Client: The target is an SH3 domain-containing protein from Enterobacterales: MKALIILLLSFSPMISHAEDYCSSVSDKADTERAIIPSSDSGYKVSGKGRAYFYSAPDEKCAIKNLFIIPGDLVNASADYNNYTYIMYFTKDGKDVEGWVKSNQLTPTGTGIGPSDNN

My starting nanobody, numbered sequentially along the chain, is: QVQLQESGGGLVQSGGSLRLSCAASRNASRIRSMGWYRQAPGNQRELVASILKDGLIYYVDSVKGRFTISRDIAENTVYLQMNSLNPEDTAVYYCKGIAPPGGYFVDYWGKGTQVTVSS

Folding the sequences together gives this model.
């Protein structure tokens, strides 16, 4: 075989496009997402196991080692493609945000408004 | 490269008001949330208020009812109206923007603006 491991093609810079893919998915979600009103924004992590954050609403866009756990309270702003965009506020005064799979969240019946304590 | 620039800080008497502004560069279209943090001497930097592109707003309890965050998405600018200021609000206020480009978050920070509230 004198040819062509070099031709492997597959030598295309496709790996360099992974960030472009998730950015493009995020852009599409930003135009097509369903907005959750702030008054309905209260959710909790439900079910079993960790709920991982995604940078875009797609399986390929998971953020390594960033997750919340069952019982954690979050505020949701949008739904797209079985993902929900949420904000999570830590006890030490920081915020974390991103997409989480919708089936790992359950509405609490609460939200944020001018008089809400969140 | 996103750049954030704060303005509107200064010295004010207790009970007074200030309005902070933070402008993001024109190439900031991917910023999903913007917000304000503050740091007083000897303390950790803490979240004050945050606003998502989708309109979700959060305030820390100590500023609820006194501070109002707003965002002009077309101008890539976030504002913090601070009313009923007291000396405990004295801090450097930092603008923060968050963009999730392809698999991770990127935090952008302004250089900060001093707010000093005299008793």
């Amino acid at each position: 075989m004198k040819a062509l491991i070099i031709l492997l093609l597959s030598f295309s810079p496709m790996i360099s496009h992974a960030e472009d893919y998730c950015s493009s998915v995020s852009d599409k979600a930003d135009t097509e997402r369903a907005i959750i009103p702030s008054s309905d924004s209260g959710y909790k992590v439900s079910g079993k196991g960790r709920a991982y954050f995604y940078s875009a609403p797609d399986e390929k866009c998971a953020i390594k080692n960033l997750f919340i756990i069952p019982g954690d309270l979050v505020n949701a702003s949008a739904d797209y493609n079985n993902y929900t965009y949420i904000m999570y506020f830590t006890k030490d005064g920081k915020d974390v945000e991103g997409w989480v799979k919708s089936n790992q969240l359950t509405p609490t019946g609460t939200g944020i408004g001018p008089s809400d304590n969140n | 490269q996103v750049q954030l620039q704060e303005s509107g800080g200064g010295l004010v008497q207790s009970g007074g008001s200030l309005r902070l502004s933070c402008a993001a560069s024109r190439n900031a279209s991917r910023i999903r949330s913007m917000g304000w943090y503050r740091q007083a001497p000897g303390n950790q930097r803490e979240l004050v208020a945050s606003i998502l592109k989708d309109g979700l707003i959060y305030y820390v309890d100590s500023v609820k009812g006194r501070f109002t965050i707003s965002r002009d998405i077309a101008e890539n600018t976030v504002y913090l109206q601070m009313n009923s200021l007291n000396p405990e609000d004295t801090a450097v206020y930092y603008c923060k923007g968050i963009a999730p480009p392809g698999g991770y978050f990127v935090d952008y920070w302004g250089k900060g603006t001093q707010v000093t509230v005299s008793s």

Where does it sit?

Consultant: CDR2 and nearby framework cover target strands bearing S77, Y85, M87, F89 and D95. CDR1 reaches the target's helical D27 and D30, while CDR3 lies near target S55, I63 and E97. All structures and outcomes here are computed, not measured in an assay.

Client: How does S33Y/D54W/I57V rate for predicted affinity?

Consultant: Strongly negative, with no reliable pose. Binder S33 in CDR1 normally hydrogen-bonds to target E97, and D54 in CDR2 pairs with target R33; I57 only grazes the target. Bulky aromatics may disrupt both polar contacts, but the changes aren't separated.

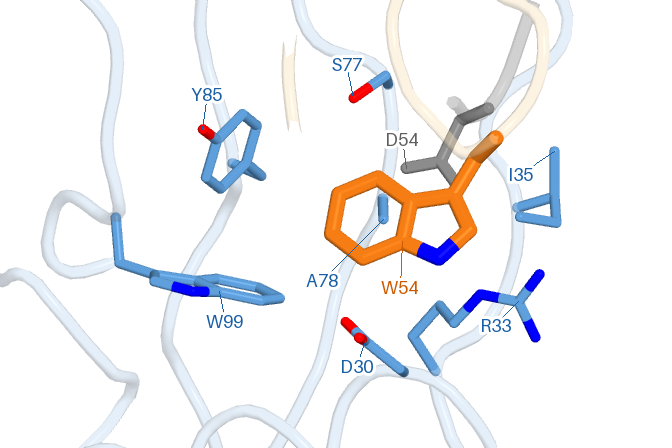
D54W near target R33, I35 and S77, with the old side chain gray, the new one orange and target residues blue. Each close-up shows one of several predicted models, with close polar atoms joined by dashes; the text goes by what most predictions agree on, which may be fewer bonds.

Client: Is D54F/G55N predicted to strengthen or weaken binding?

Consultant: To weaken it greatly, again without a dependable pose. Phenylalanine cannot reproduce D54's salt bridge to target R33 or hydrogen bond to target S77. Losing the flexible glycine next door could also strain CDR2.

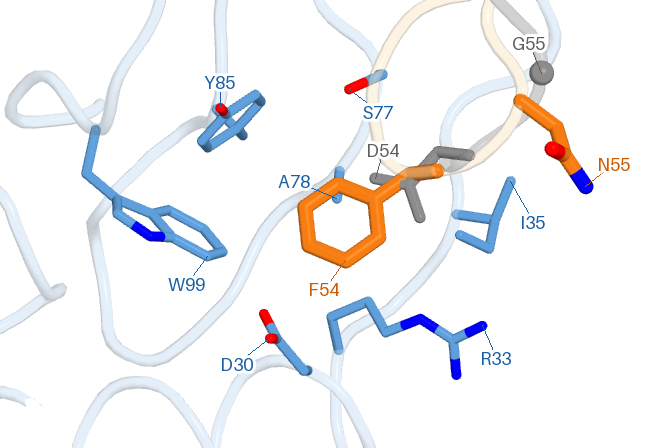
D54F/G55N near target R33, I35 and S77.

Client: Does K53Q/L56Y/K96T make a better or worse binder?

Consultant: A far worse one, by prediction, and its placement is uncertain. In the starting design, K53 skims target D30, L56 rests against target S38, N75, S77 and M87, and CDR3's K96 pairs with target D95. Lost charge or added bulk could be responsible.

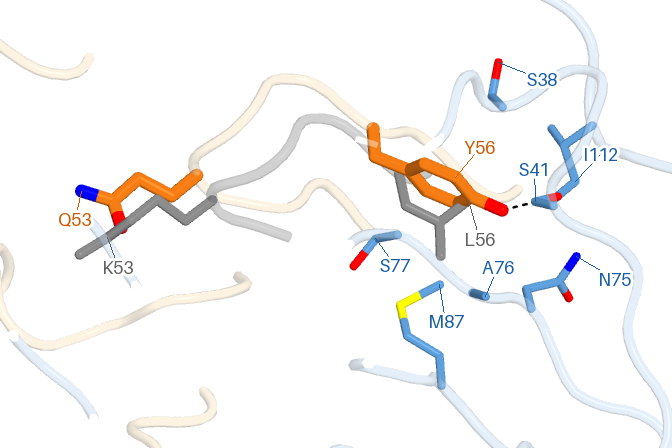
L56Y/K53Q, with target S38, N75, S77 and M87.

Client: Is the S33R variant expected to beat the working design?

Consultant: No, it's predicted to be poorer. Serine's hydrogen bond to target E97 gives way to salt bridges with target D95 and E97 and packing on M87, while binder L56 loses target S77. The charges match, but arginine may be too large here.

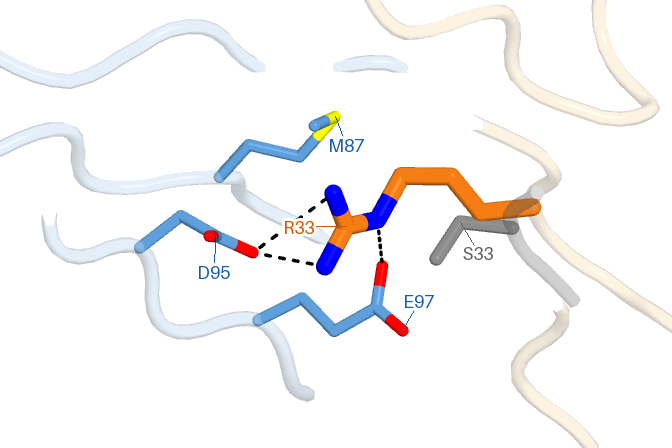
S33R beside target M87, D95 and E97.

Client: Is Y104F modelled as a poorer binder, or not?

Consultant: No, an equivalent one. This CDR3 tyrosine packs against and hydrogen-bonds to target E19, whereas phenylalanine only brushes target S55. The E19 contact seems dispensable.

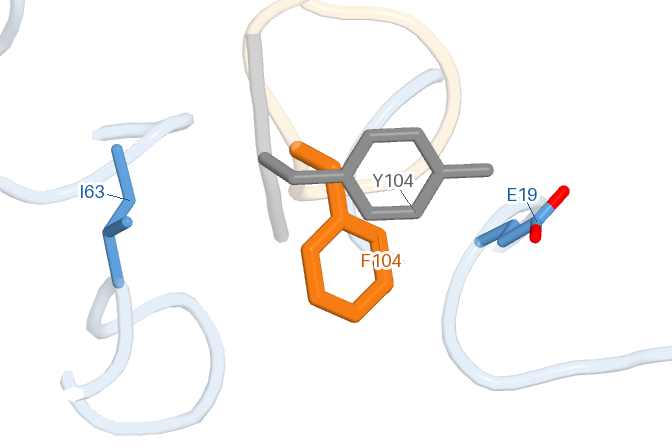
Y104F with target E19 and I63.

Client: How would you rate I98V for affinity?

Consultant: Positive, by prediction, so it enters the working design. Both CDR3 side chains lie against target E97. Elsewhere, binder K53 gains a salt bridge to target D30 and binder R32 loses its hydrogen bond to target Y85. The smaller valine may let the loops settle differently.

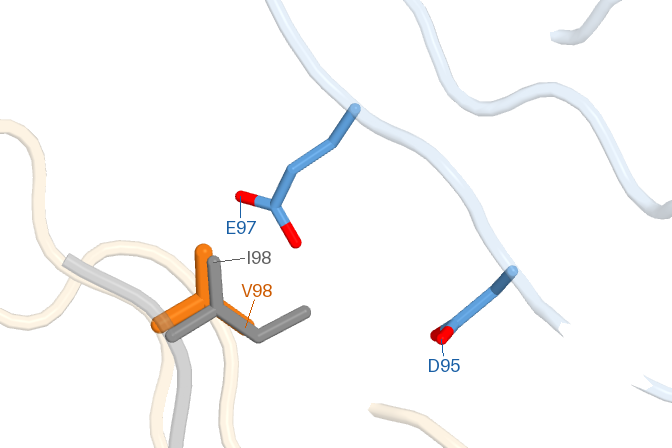
I98V beside target D95 and E97.

Client: Should D54E/F105M strengthen or weaken binding?

Consultant: It's predicted to strengthen it, and both changes stay. E54 retains the bonds to target R33 and S77 and reaches A78, though it approaches the like-charged target D30. In CDR3, M105 keeps phenylalanine's packing on target S55 and I63 but drops Y85 and G98, while binder P100 gains target S55. This variant cannot divide the credit.

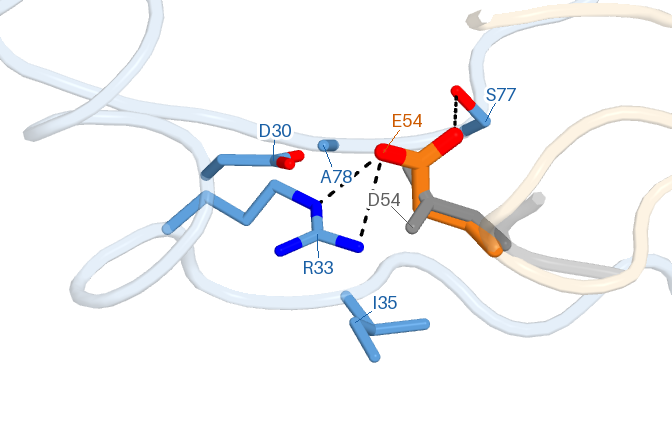
D54E among target D30, R33, I35, S77 and A78.

Client: Better or worse with G103T?

Consultant: Neither; predicted binding stays comparable, so it isn't kept. Glycine and threonine both just skim the target around S55 and A62. Binder P101 and G102 gain backbone hydrogen bonds to target S23 and S55, without evident benefit.

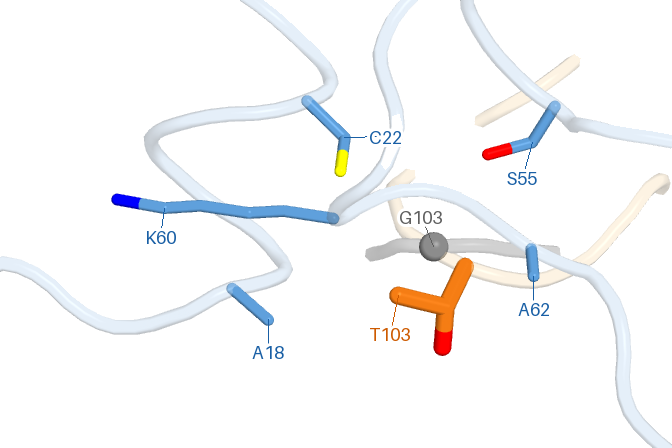
G103T near target C22, S55, K60 and A62.

Client: Does K96T alone improve on the working design?

Consultant: No, its predicted binding is far poorer. Threonine makes no stable target contact, so the salt bridge to target D95 disappears. Framework Y37 also loses its hold on target K94 and the D95 backbone. The lysine probably anchors this region, and its loss may account for much of the K53Q/L56Y/K96T result.

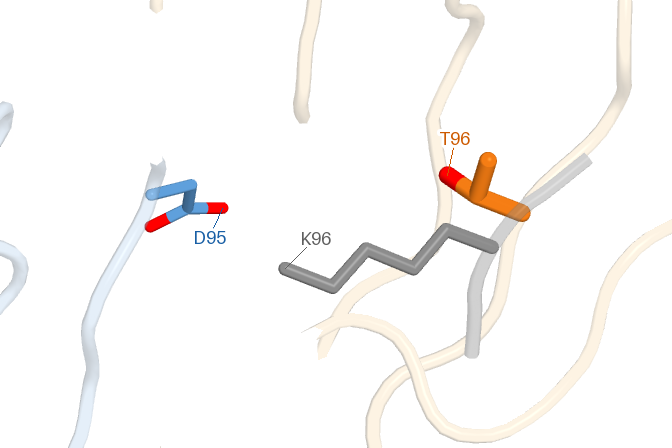
K96T opposite target D95.

Client: Is A99V/P101V/G103T a poorer binder, or not?

Consultant: No, it's predicted to be better, and all three changes carry forward. Neither valine holds a target contact, though P101 had grazed target S23. T103 now packs against target C61, binder G102 bonds to target S55, and binder M105 and S50 gain target Y85 and M87, respectively. Since G103T alone is neutral, the valines probably contribute, perhaps by reshaping CDR3.

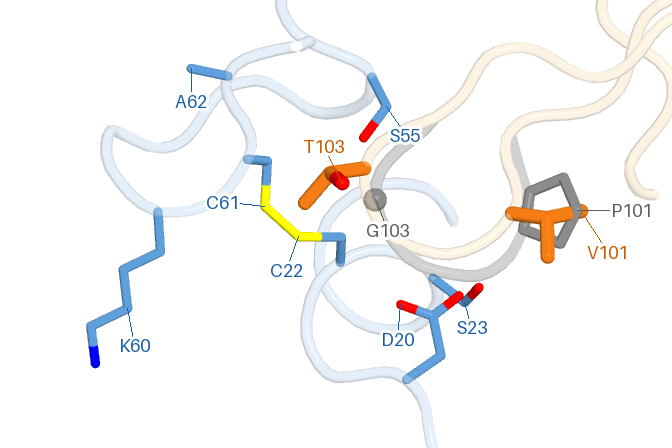
G103T/P101V near target S23, S55 and C61.

Client: What rating does R32I/K53Q get?

Consultant: Negative for predicted affinity. Binder R32 in CDR1 and K53 in CDR2 both form salt bridges with target D30. Their replacements pack against target Y85, and Q53 makes a backbone hydrogen bond to target R33, but D30 loses both partners. That plausibly explains the drop, along with lost framework contacts around target G93 to D95.

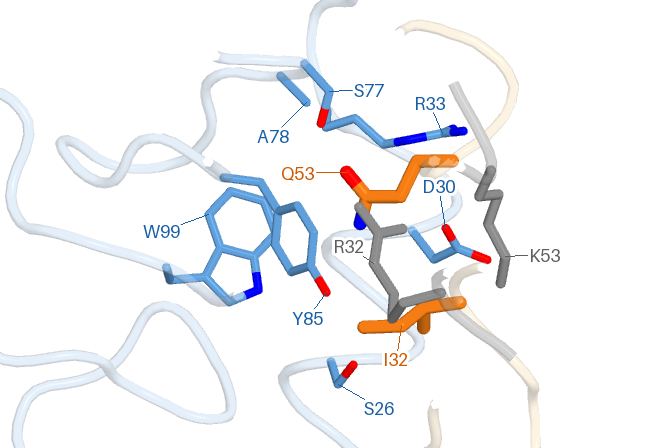
K53Q/R32I around target D30, R33 and Y85.

Client: Does the reversal E54D strengthen or weaken binding?

Consultant: Neither; predicted binding is about the same, and E54 stays. Aspartate keeps the bonds to target R33 and S77, giving up A78 packing but avoiding target D30. Either acid seems to serve, which hints that F105M drove the earlier gain.

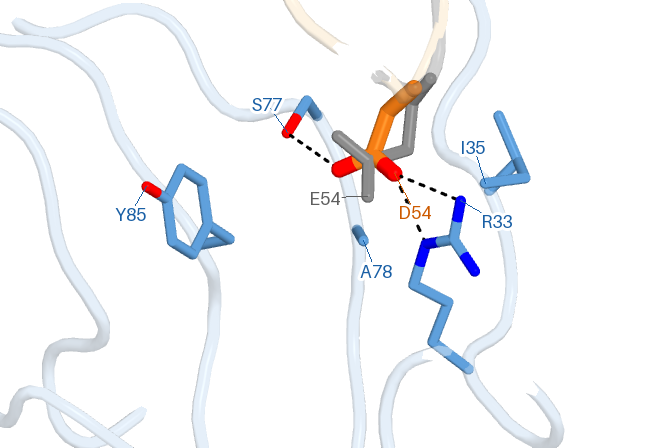
E54D beside target R33, I35, S77 and A78.

Client: Does S50W/L52V give a better or worse binder?

Consultant: A comparable one, by prediction, so the working design stands. In CDR2, W50 trades serine's contact with target M87 for packing on F89 and D95 and a hydrogen bond to E97. V52 keeps target M87 but loses Y85, and binder L56 shifts. Gains and losses may cancel.

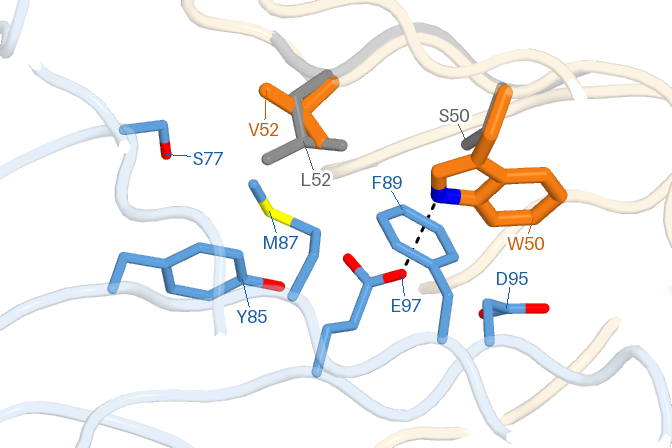
S50W/L52V over target Y85, M87, F89, D95 and E97.

Client: Would Y59H/K96E outperform the working design?

Consultant: No, it's predicted to be far poorer, with no trustworthy pose. Binder Y59 has no lasting target contact, whereas K96E puts an acid where lysine paired with target D95. Repulsion is the likely cause, consistent with K96T, though Y59H isn't isolated.

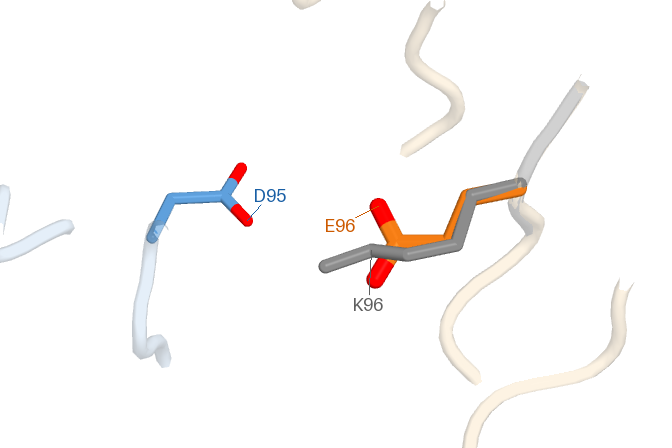
K96E near target D95, with the variant laid onto the earlier design's pose.

Client: Is Y59F poorer, or not?

Consultant: No, it's equivalent in the model and isn't adopted. Neither ring at this CDR2 position steadily touches the target, so the hydroxyl appears unimportant.

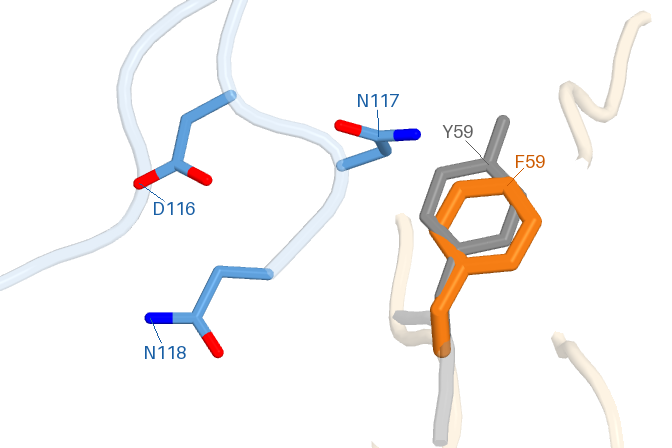
Y59F with target D116, N117 and N118.

Client: How does M34V/Y104E/M105L rate?

Consultant: Null for predicted affinity, so none is kept. Binder position 34 stays off the interface, and 104 remains marginal. L105 holds target S55 and I63 while exchanging Y85 for E97, suggesting that another aliphatic side chain fits. Some framework contacts around target G93 to D95 vanish without a net cost.

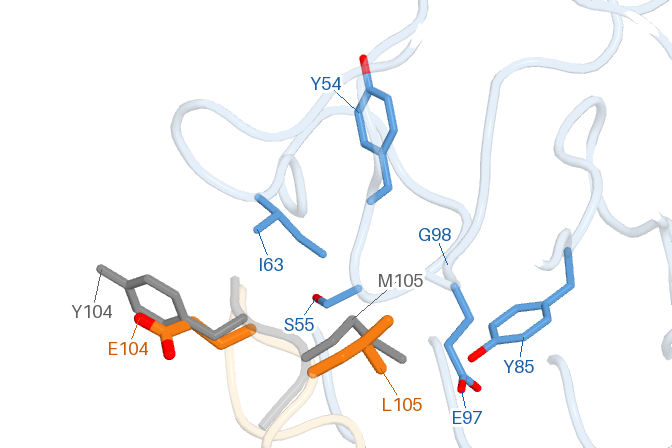
M105L/Y104E near target S55, I63, Y85 and E97.

Client: Is Y104E alone predicted to strengthen or weaken binding?

Consultant: Neither, and Y104 stays. Tyrosine and glutamate both merely brush target S55. Binder S50 gains a hydrogen bond to target D95, while binder Y37 and L56 lose some packing. As with Y104F, this side chain seems to matter little.

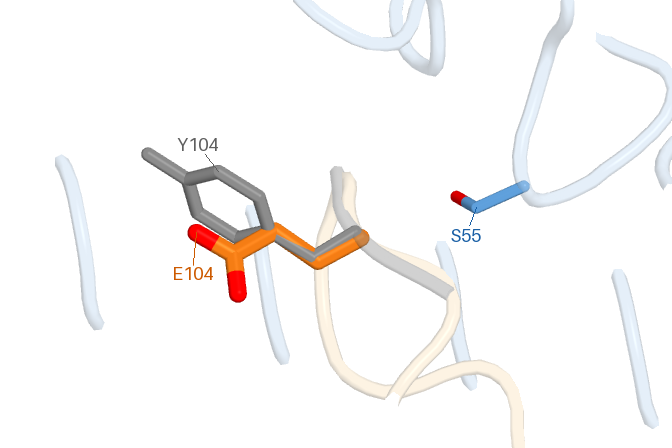
Y104E near target S55.

Client: Which design comes out best overall?

Consultant: The one carrying D54E/I98V/A99V/P101V/G103T/F105M. It has a confident modelled interface and is predicted to bind far better than the start. Its sequence is: QVQLQESGGGLVQSGGSLRLSCAASRNASRIRSMGWYRQAPGNQRELVASILKEGLIYYVDSVKGRFTISRDIAENTVYLQMNSLNPEDTAVYYCKGVVPVGTYMVDYWGKGTQVTVSS

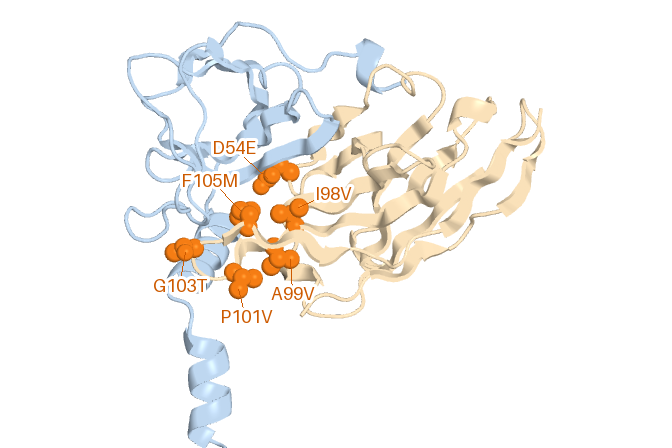
The final complex, with the target pale blue, the binder pale orange and side chains that differ from the start as orange spheres.

Client: What does this target want from a binder?

Consultant: The predictions favor matched charges around a hydrophobic center. The clearest case is binder K96 against target D95. They also favor an acid at 54 for target R33 and S77, and the basic R32/K53 pair for target D30, though that evidence comes from combined changes. Between these, binder L47, L52, L56 and Y58 cover the strands around target Y85, M87 and F89, while Y37 bonds to target D95.

In CDR3, they favor valine at 98, methionine or perhaps leucine at 105, and V99, V101 and T103 together. Positions 59 and 104 tolerate the single changes tried. Avoid removing or reversing the charge at 96, putting arginine in place of the small S33, or stripping both partners from target D30. Aromatics at 54 are also suspect, although they only appear alongside other changes.